# Designing a nanobody against ApaG

The target is the protein ApaG from Pseudomonadota.

Target sequence: MSRPSVSITIEPAFMEEHSAPEKQHYLFSYTITIENLGDEAFQLLERNWIITDGNGESNEVHGPGVVGEQPVIEPNESYQYTSSAAFATPIGFMEGHYLMQTASGAQFDAPIPAFRLALPCSVN

Starting nanobody, numbered sequentially along the chain: EVQLVESGGGLVQPGRSLTLSCAASGFIFGISDMGWYRQAPGKQRELVAAINILNINYADSVKGRFTISRDNAKNSIYLQMNSLRPEDTALYYCAAGEADFGFPYWGQGTQVTVSS

Modelled complex:
């Protein structure tokens, strides 16, 4: 019996050129790397996000795949994707999980650690 | 609350073109992603095209014939449908979401009928 082992890392960035702070529109990219540290392939089936803005208002987003794909990630390989998120505040948070399915058919949740999306710090 | 209003549907002959529009209004400042889905009679709703600032996706059945575009100043997306076929007949829905092509917000749809 093998146990899934997954590493999830996130690199967020503010997209200043595509944002309109005067209209309360703050766009961020985030690059997620999913590494299979186990001995069995798994497929990303669904993702669930809890998205919280700077006012503490949260929404849940659930759906199949990521960026239109349901990748199969082989042992010792990684899958990386970049997507975007928009907030009405200059800071927000995302957290959630992926629903994965192993080659043997077992399903498990891979937690996505909470990460902060914010404008770069000023020199103050 | 986000509101999505589709327009531009209609009856067209095979081989012709049609442009769909979708305008977003209400609390749109948390919207990153928009897209088009369609549902033909007796079939499941399927993705047609989706767009955000970084990515554009198309269903294989429409690649080369349909083009999605976005006008951020008007909070609108468009679907240019060329070389229409009878199998493109469907109710076309606009969809929107905050991230990762997850679409919790939906319009009421606009009917496209391709028939001679």
């Amino acid at each position: 019996m093998s146990r899934p082992s997954v590493s999830i890392t996130i690199e967020p960035a503010f997209m200043e050129e595509h944002s309109a702070p005067e209209k309360q529109h703050y766009l961020f990219s985030y690059t997620i790397t999913i590494e299979n540290l186990g001995d069995e392939a798994f497929q990303l089936l669904e993702r669930n996000w809890i998205i919280t803005d700077g006012n503490g208002e949260s929404n849940e987003v659930h759906g199949p795949g990521v960026v239109g794909e349901q990748p199969v990630i082989e042992p010792n390989e990684s899958y990386q994707y970049t997507s975007s998120a928009a907030f009405a505040t200059p800071i927000g948070f995302m957290e959630g999980h992926y629903l994965m399915q192993t080659a043997s058919g077992a399903q498990f949740d891979a937690p996505i650690p909470a990460f902060r999306l914010a404008l770069p710090c000023s020199v103050n | 609350e986000v509101q999505l209003v589709e327009s531009g549907g209609g009856l067209v002959q095979p081989g012709r073109s049609l442009t769909l529009s979708c305008a977003a209004s209400g609390f749109i400042f948390g919207i990153s992603d928009m897209g088009w889905y369609r549902q033909a009679p007796g079939k499941q709703r399927e993705l047609v095209a989706a767009i955000n600032i970084l990515n554009i996706n198309y269903a294989d059945s429409v690649k080369g014939r349909f083009t999605i575009s976005r006008d951020n100043a008007k909070n609108s997306i468009y679907l240019q449908m060329n070389s229409l076929r009878p199998e493109d007949t469907a109710l076309y829905y606009c969809a929107a979401g905050e991230a990762d092509f997850g679409f919790p917000y939906w319009g009421q749809g606009t009917q496209v009928t391709v028939s001679s």

All structures and effects on binding here come from a computer model's assessment of the interface, not from measurement.

## The CDR2 and CDR1 contacts

What happens if we mutate the binder's asparagine 55 to serine, in CDR2?

Result: The design ranks about the same as the starting nanobody, which stays as the parent, meaning the best design so far. Asn55 hydrogen-bonds to the backbone of target Thr82, whereas Ser55 makes no lasting contact. Elsewhere, binder Leu54 and Glu98 gain contacts and Phe29 loses one. The bond to Thr82 seems dispensable, unless these shifts compensate for it.

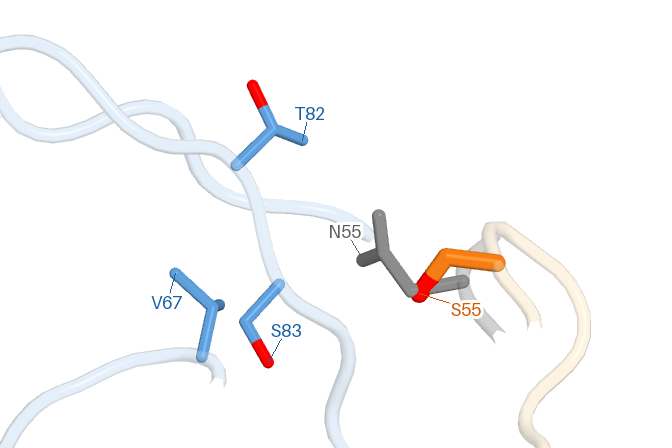
Asparagine 55 to serine, with the old side chain in gray, the new one in orange, and target Val67, Thr82 and Ser83 in blue. Here and below, any dashes link polar atoms that lie close in one sampled model; the discussion ignores those that don't recur across predictions.

How does the model respond to changing asparagine 57 to valine, also in CDR2?

Result: Computed binding goes up, and this design becomes the parent. Asn57 hydrogen-bonds to the backbone of target Val67, while Val57 rests against both Val67 and Gly68. Binder Asn55 also comes to lie against Val67 as Phe101 leaves it, among other shifts. This target loop probably suits a compact nonpolar partner better than a polar amide.

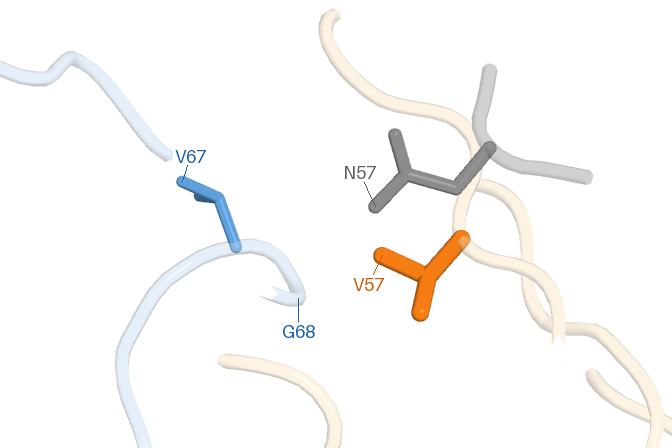
Asparagine 57 to valine, beside target Val67 and Gly68.

In the binder's CDR1, what comes of mutating phenylalanine 29 to tyrosine?

Result: Computed binding is essentially unchanged, so the parent stays. Both rings lie against target Lys23, and Tyr29 adds a backbone hydrogen bond with target His25. Neither that bond nor the extra hydroxyl appears to count for much.

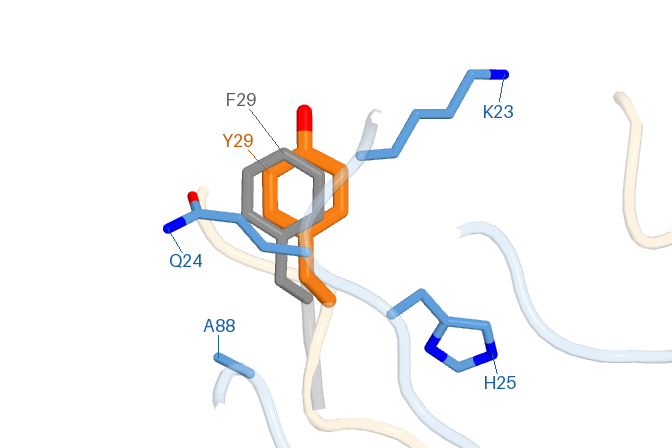
Phenylalanine 29 to tyrosine, with target Lys23, Gln24, His25 and Ala88.

What would you expect from serine 32 to alanine, in the same loop?

Result: The design ranks far higher and becomes the parent, now carrying both Ala32 and Val57. Ser32 hydrogen-bonds to target Ser84 and sits against Ala85 and Ala86, whereas Ala32 only grazes target Leu27 and Ala86. The contacts alone do not explain the gain. One possibility is that a hydroxyl pays more to shed its water here than it recovers by hydrogen bonding, a cost that alanine avoids.

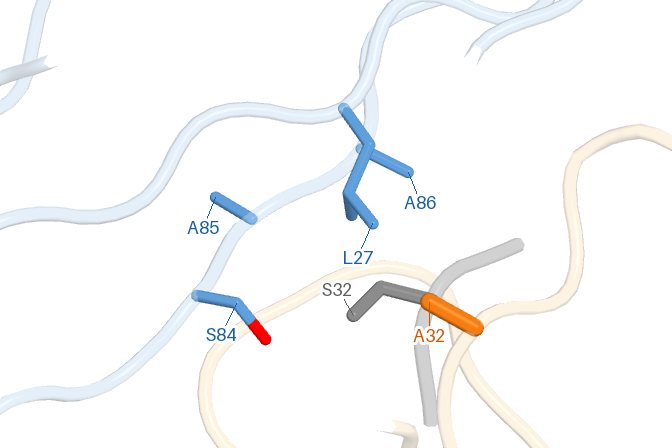
Serine 32 to alanine, near target Leu27, Ser84, Ala85 and Ala86.

Back in CDR2, how does isoleucine 53 to asparagine fare?

Result: By the model, this design is far less likely to bind, and the parent is kept. Ile53 leans on target His18. Asn53 keeps that contact and reaches target Leu27, while binder Phe101 replaces Asn55 against target Val67. The likely trouble is chemical: a polar amide is a poor substitute for hydrocarbon beside a ring and a leucine.

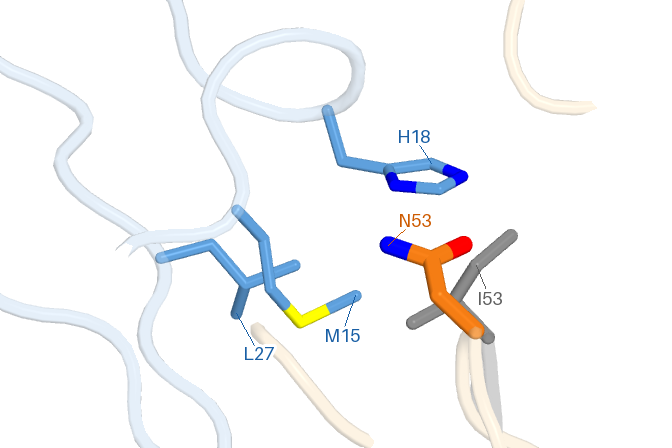
Isoleucine 53 to asparagine, with target Met15, His18 and Leu27.

And if CDR1 takes the mutation phenylalanine 29 to leucine?

Result: The change is computed to be neutral and is not carried forward. In the current parent, Phe29 touches target Lys23 and has a backbone hydrogen bond with His25, and Leu29 does the same. Taken with the tyrosine design, this suggests that several bulky side chains can serve here, aromatic or not.

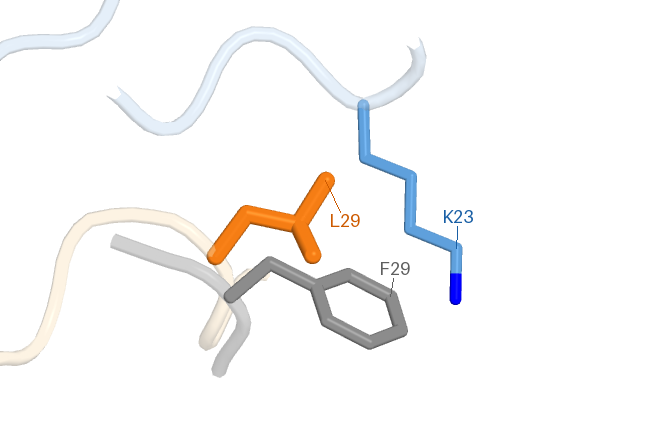
Phenylalanine 29 to leucine, next to target Lys23.

## CDR3 and the target's strands

What does glutamate 98 to arginine do in the binder's CDR3?

Result: The mutation is expected to hurt, so Glu98 stays. Either residue forms a backbone-to-backbone hydrogen bond with target Ala86. The design even adds contacts, from binder Phe27, Ala32 and Ile53 to target Ala88, Ala86 and Met15 respectively. Reversing the charge or lengthening the side chain may be responsible, but the contacts reveal no cause.

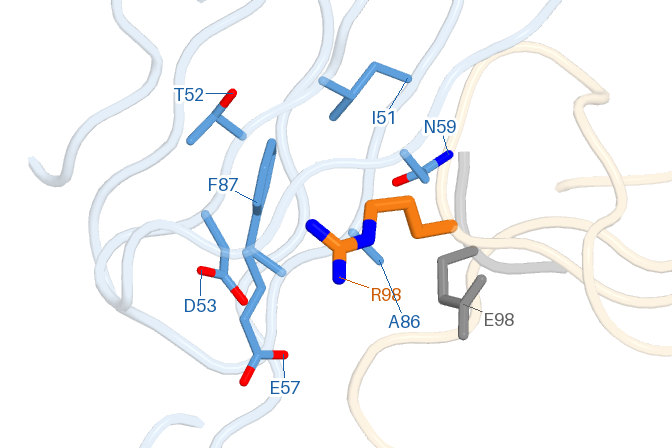
Glutamate 98 to arginine, with target residues including Asp53, Glu57, Asn59 and Ala86.

Further along CDR3, what follows from aspartate 100 to isoleucine?

Result: Computed binding goes down steeply, and the parent stands. Asp100 forms a salt bridge with target Arg47, lies against Trp49, and hydrogen-bonds to Tyr30, Trp49 and Ser83. It also makes backbone hydrogen bonds with target Arg47 and Ser84. With Ile100, the model cannot place the binder reliably, so there are no new contacts to compare. Isoleucine has neither charge nor side-chain hydrogen bonding, which presumably leaves this polar network without its center.

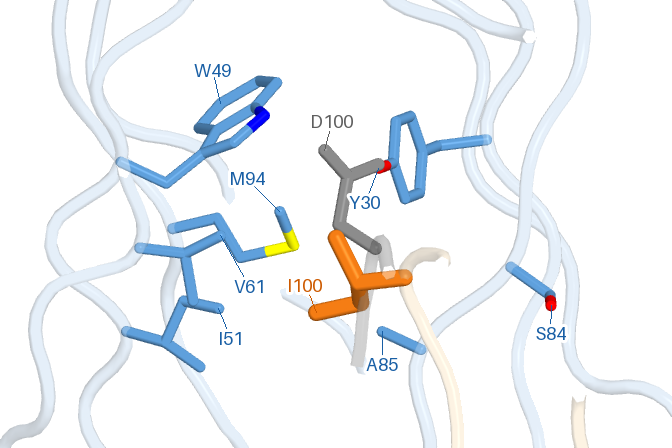
Aspartate 100 to isoleucine, among target residues including Tyr30, Trp49, Ile51 and Ser84.

## Along the CDR2 loop

Where does valine 57 to histidine leave the binder?

Result: It ranks far lower than the parent, which keeps Val57. Valine touches target Val67 and Gly68, but histidine touches only Gly68. Binder Asn55 also loses target Val67, and Asp100 loses its hydrogen bond to target Tyr30, although Ala32 and Ile53 gain contacts. The larger, more polar ring seems to fit this loop poorly and to disturb the interface as far away as CDR3.

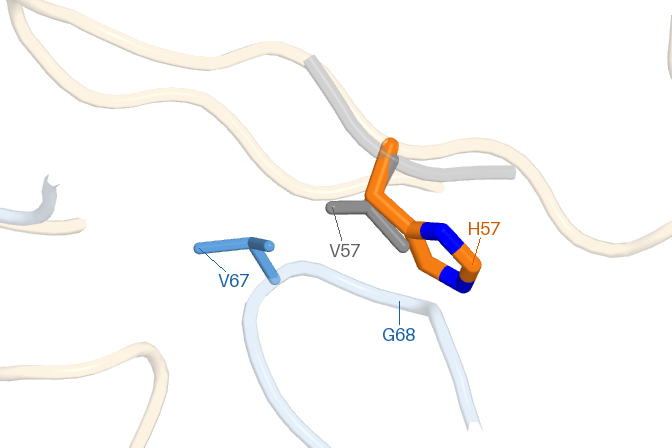
Valine 57 to histidine, beside target Val67 and Gly68.

What about the binder's asparagine 55 to tryptophan?

Result: This is computed to be highly unfavorable, and it is dropped. Trp55 keeps the contact that Asn55 has with target Val67 and adds a hydrogen bond to the backbone of Thr82, which binder Leu54 now touches too. These added contacts do not account for the fall, though the large indole may be hard to accommodate.

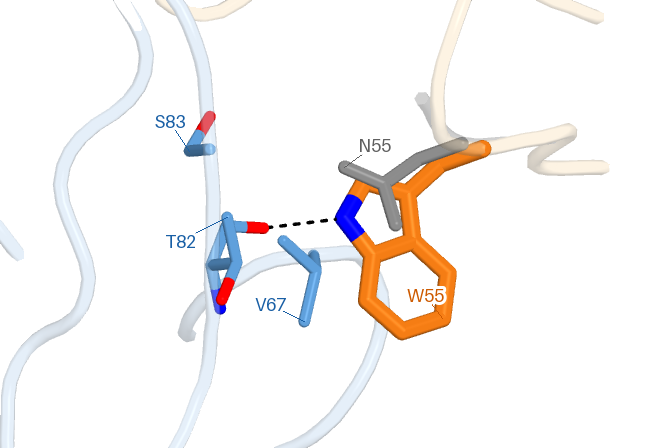
Asparagine 55 to tryptophan, with target Val67, Thr82 and Ser83.

How does isoleucine 53 to glutamine compare with the parent?

Result: The design ranks far lower, so Ile53 remains. Like asparagine at this position, Gln53 keeps the contact with target His18 and adds Leu27, while binder Phe101 meets target Val67. Amides of different lengths give the same outcome, which points to a need for isoleucine's nonpolar character or branched shape.

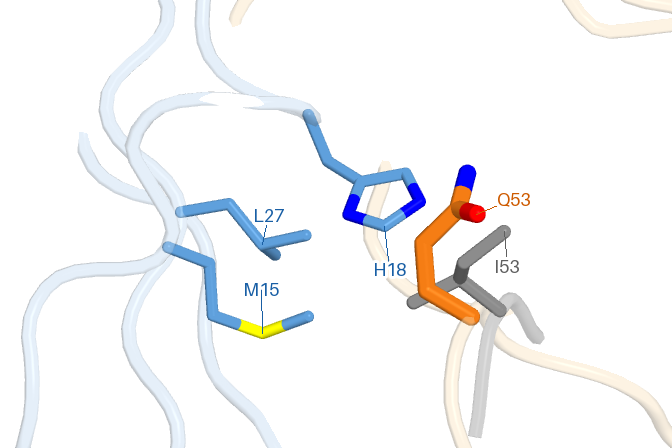
Isoleucine 53 to glutamine, near target Met15, His18 and Leu27.

Next door on the binder, what is the effect of asparagine 52 to arginine?

Result: The model finds binding far less likely, and the mutation is discarded. Asn52 hydrogen-bonds to target Ser84, whereas the Arg52 design yields no trustworthy arrangement of the complex. A long, charged side chain plausibly cannot fit where a short, neutral one meets the strand.

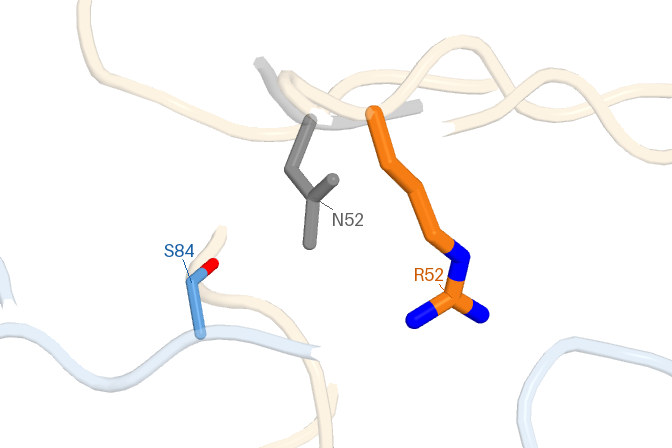
Asparagine 52 to arginine, next to target Ser84.

What do you predict for asparagine 55 to glutamine?

Result: Computed binding drops sharply, leaving the parent in place. Gln55 keeps the contact with target Val67 and, like Trp55, bonds to the backbone of Thr82. Binder Ile53 also picks up target Leu27. Again the contacts show no loss. Since serine is tolerated in the starting nanobody and both larger residues fare badly in this parent, a size limit at position 55 is a reasonable inference.

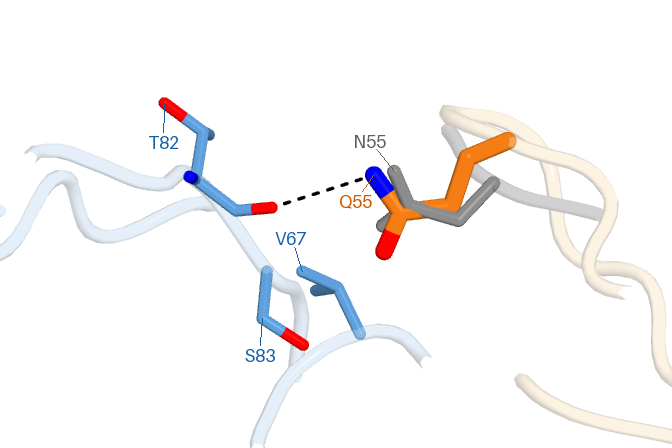
Asparagine 55 to glutamine, with target Val67, Thr82 and Ser83.

How does the binder take valine 57 to tryptophan?

Result: The mutation is expected to hurt a great deal and is not kept. Like histidine, Trp57 holds on to target Gly68 but loses Val67. Binder Ala32 and Ile53 gain contacts, while Asp100 loses its backbone bond with target Ser84. Tryptophan has plenty of nonpolar surface, so valine's advantage probably depends on compact shape as well as hydrophobicity.

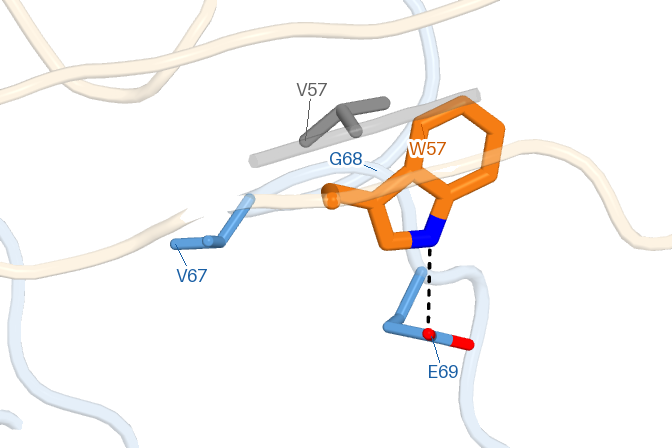
Valine 57 to tryptophan, beside target Val67, Gly68 and Glu69.

## CDR1 and CDR3 at the interface

In the binder's CDR1, what happens on changing aspartate 33 to proline?

Result: The design ranks far below the parent, and Asp33 is retained. Asp33 only brushes target Ser84, and Pro33 has no persistent contact. Nearby, binder Ile31 settles against target Leu27 and Ala86, while Phe29 loses both target Lys23 and its backbone bond with His25. Proline restricts the backbone and lacks an amide hydrogen, so it may reshape CDR1 from a position that hardly meets the target.

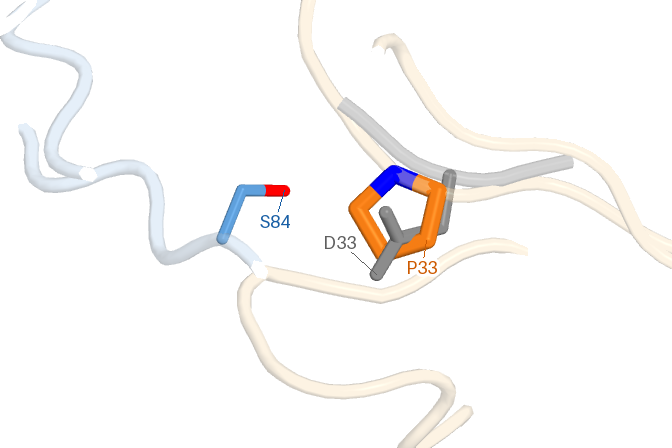
Aspartate 33 to proline, near target Ser84.

In CDR3, how does phenylalanine 101 to tyrosine turn out?

Result: It is computed to be strongly unfavorable, so the parent keeps Phe101. That residue makes a backbone hydrogen bond with target Arg47, which Tyr101 only skims. The binder shifts on the target, with Asn55 leaving target Val67 and Ile53 reaching target Met15 and Leu27. The added hydroxyl, harmless at position 29, may be incompatible here with the way the parent docks.

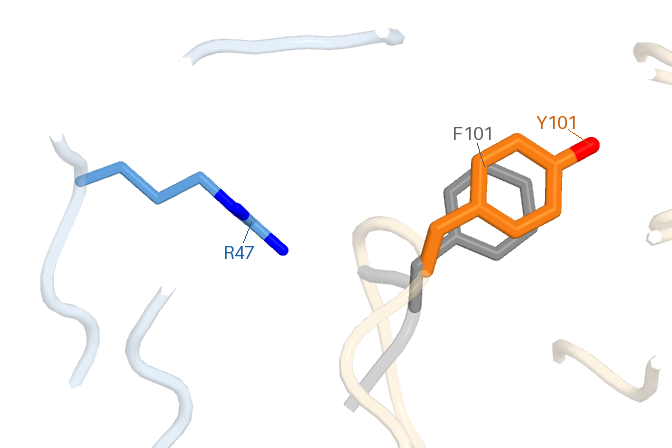
Phenylalanine 101 to tyrosine, next to target Arg47.

## The interface as a whole

The best design carries two mutations, serine 32 to alanine and asparagine 57 to valine. It ranks far higher than the starting nanobody, and its interface is predicted with moderate confidence.

Final sequence: EVQLVESGGGLVQPGRSLTLSCAASGFIFGIADMGWYRQAPGKQRELVAAINILNIVYADSVKGRFTISRDNAKNSIYLQMNSLRPEDTALYYCAAGEADFGFPYWGQGTQVTVSS

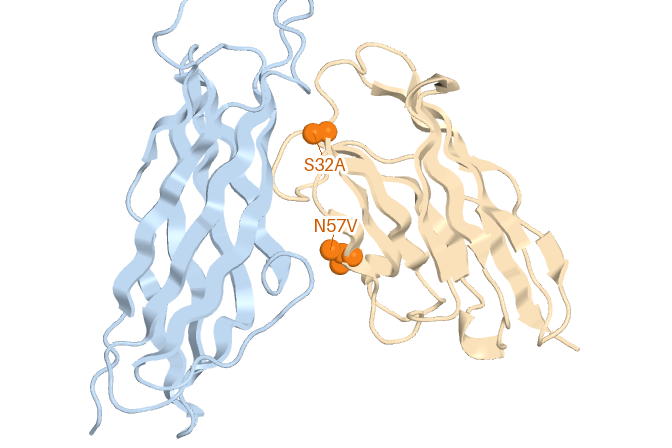
The final complex, with the target in pale blue, the binder in pale orange, and the mutated side chains Ala32 and Val57 as orange spheres.

So what does ApaG want from a binder? The predictions favor a CDR3 anchored by Asp100, whose short, acidic side chain suits target Arg47, Tyr30, Trp49 and Ser83. Around it, binder Glu98 and Phe101 make backbone hydrogen bonds with target Ala86 and Arg47, and Ala99 rests on target Ala85.

In CDR2, they favor a short hydrogen-bonding residue at 52, facing target Ser84, and a small residue at 55. Nonpolar side chains supply the rest: Ile53 against target His18, Val57 against target Val67 and Gly68, and Leu54, which no design varies, against target Met15, Ser83 and Ser84. In CDR1, alanine is much preferred to serine at 32, while 29 accepts phenylalanine, tyrosine or leucine.

The predictions argue against amides at 53, larger side chains at 55, rings at 57, arginine at 52 or 98, proline at 33, isoleucine at 100 and tyrosine at 101. Several of these mutations add contacts and still rank lower, so suitable size and polarity appear to matter more to this target than how much of it a side chain touches.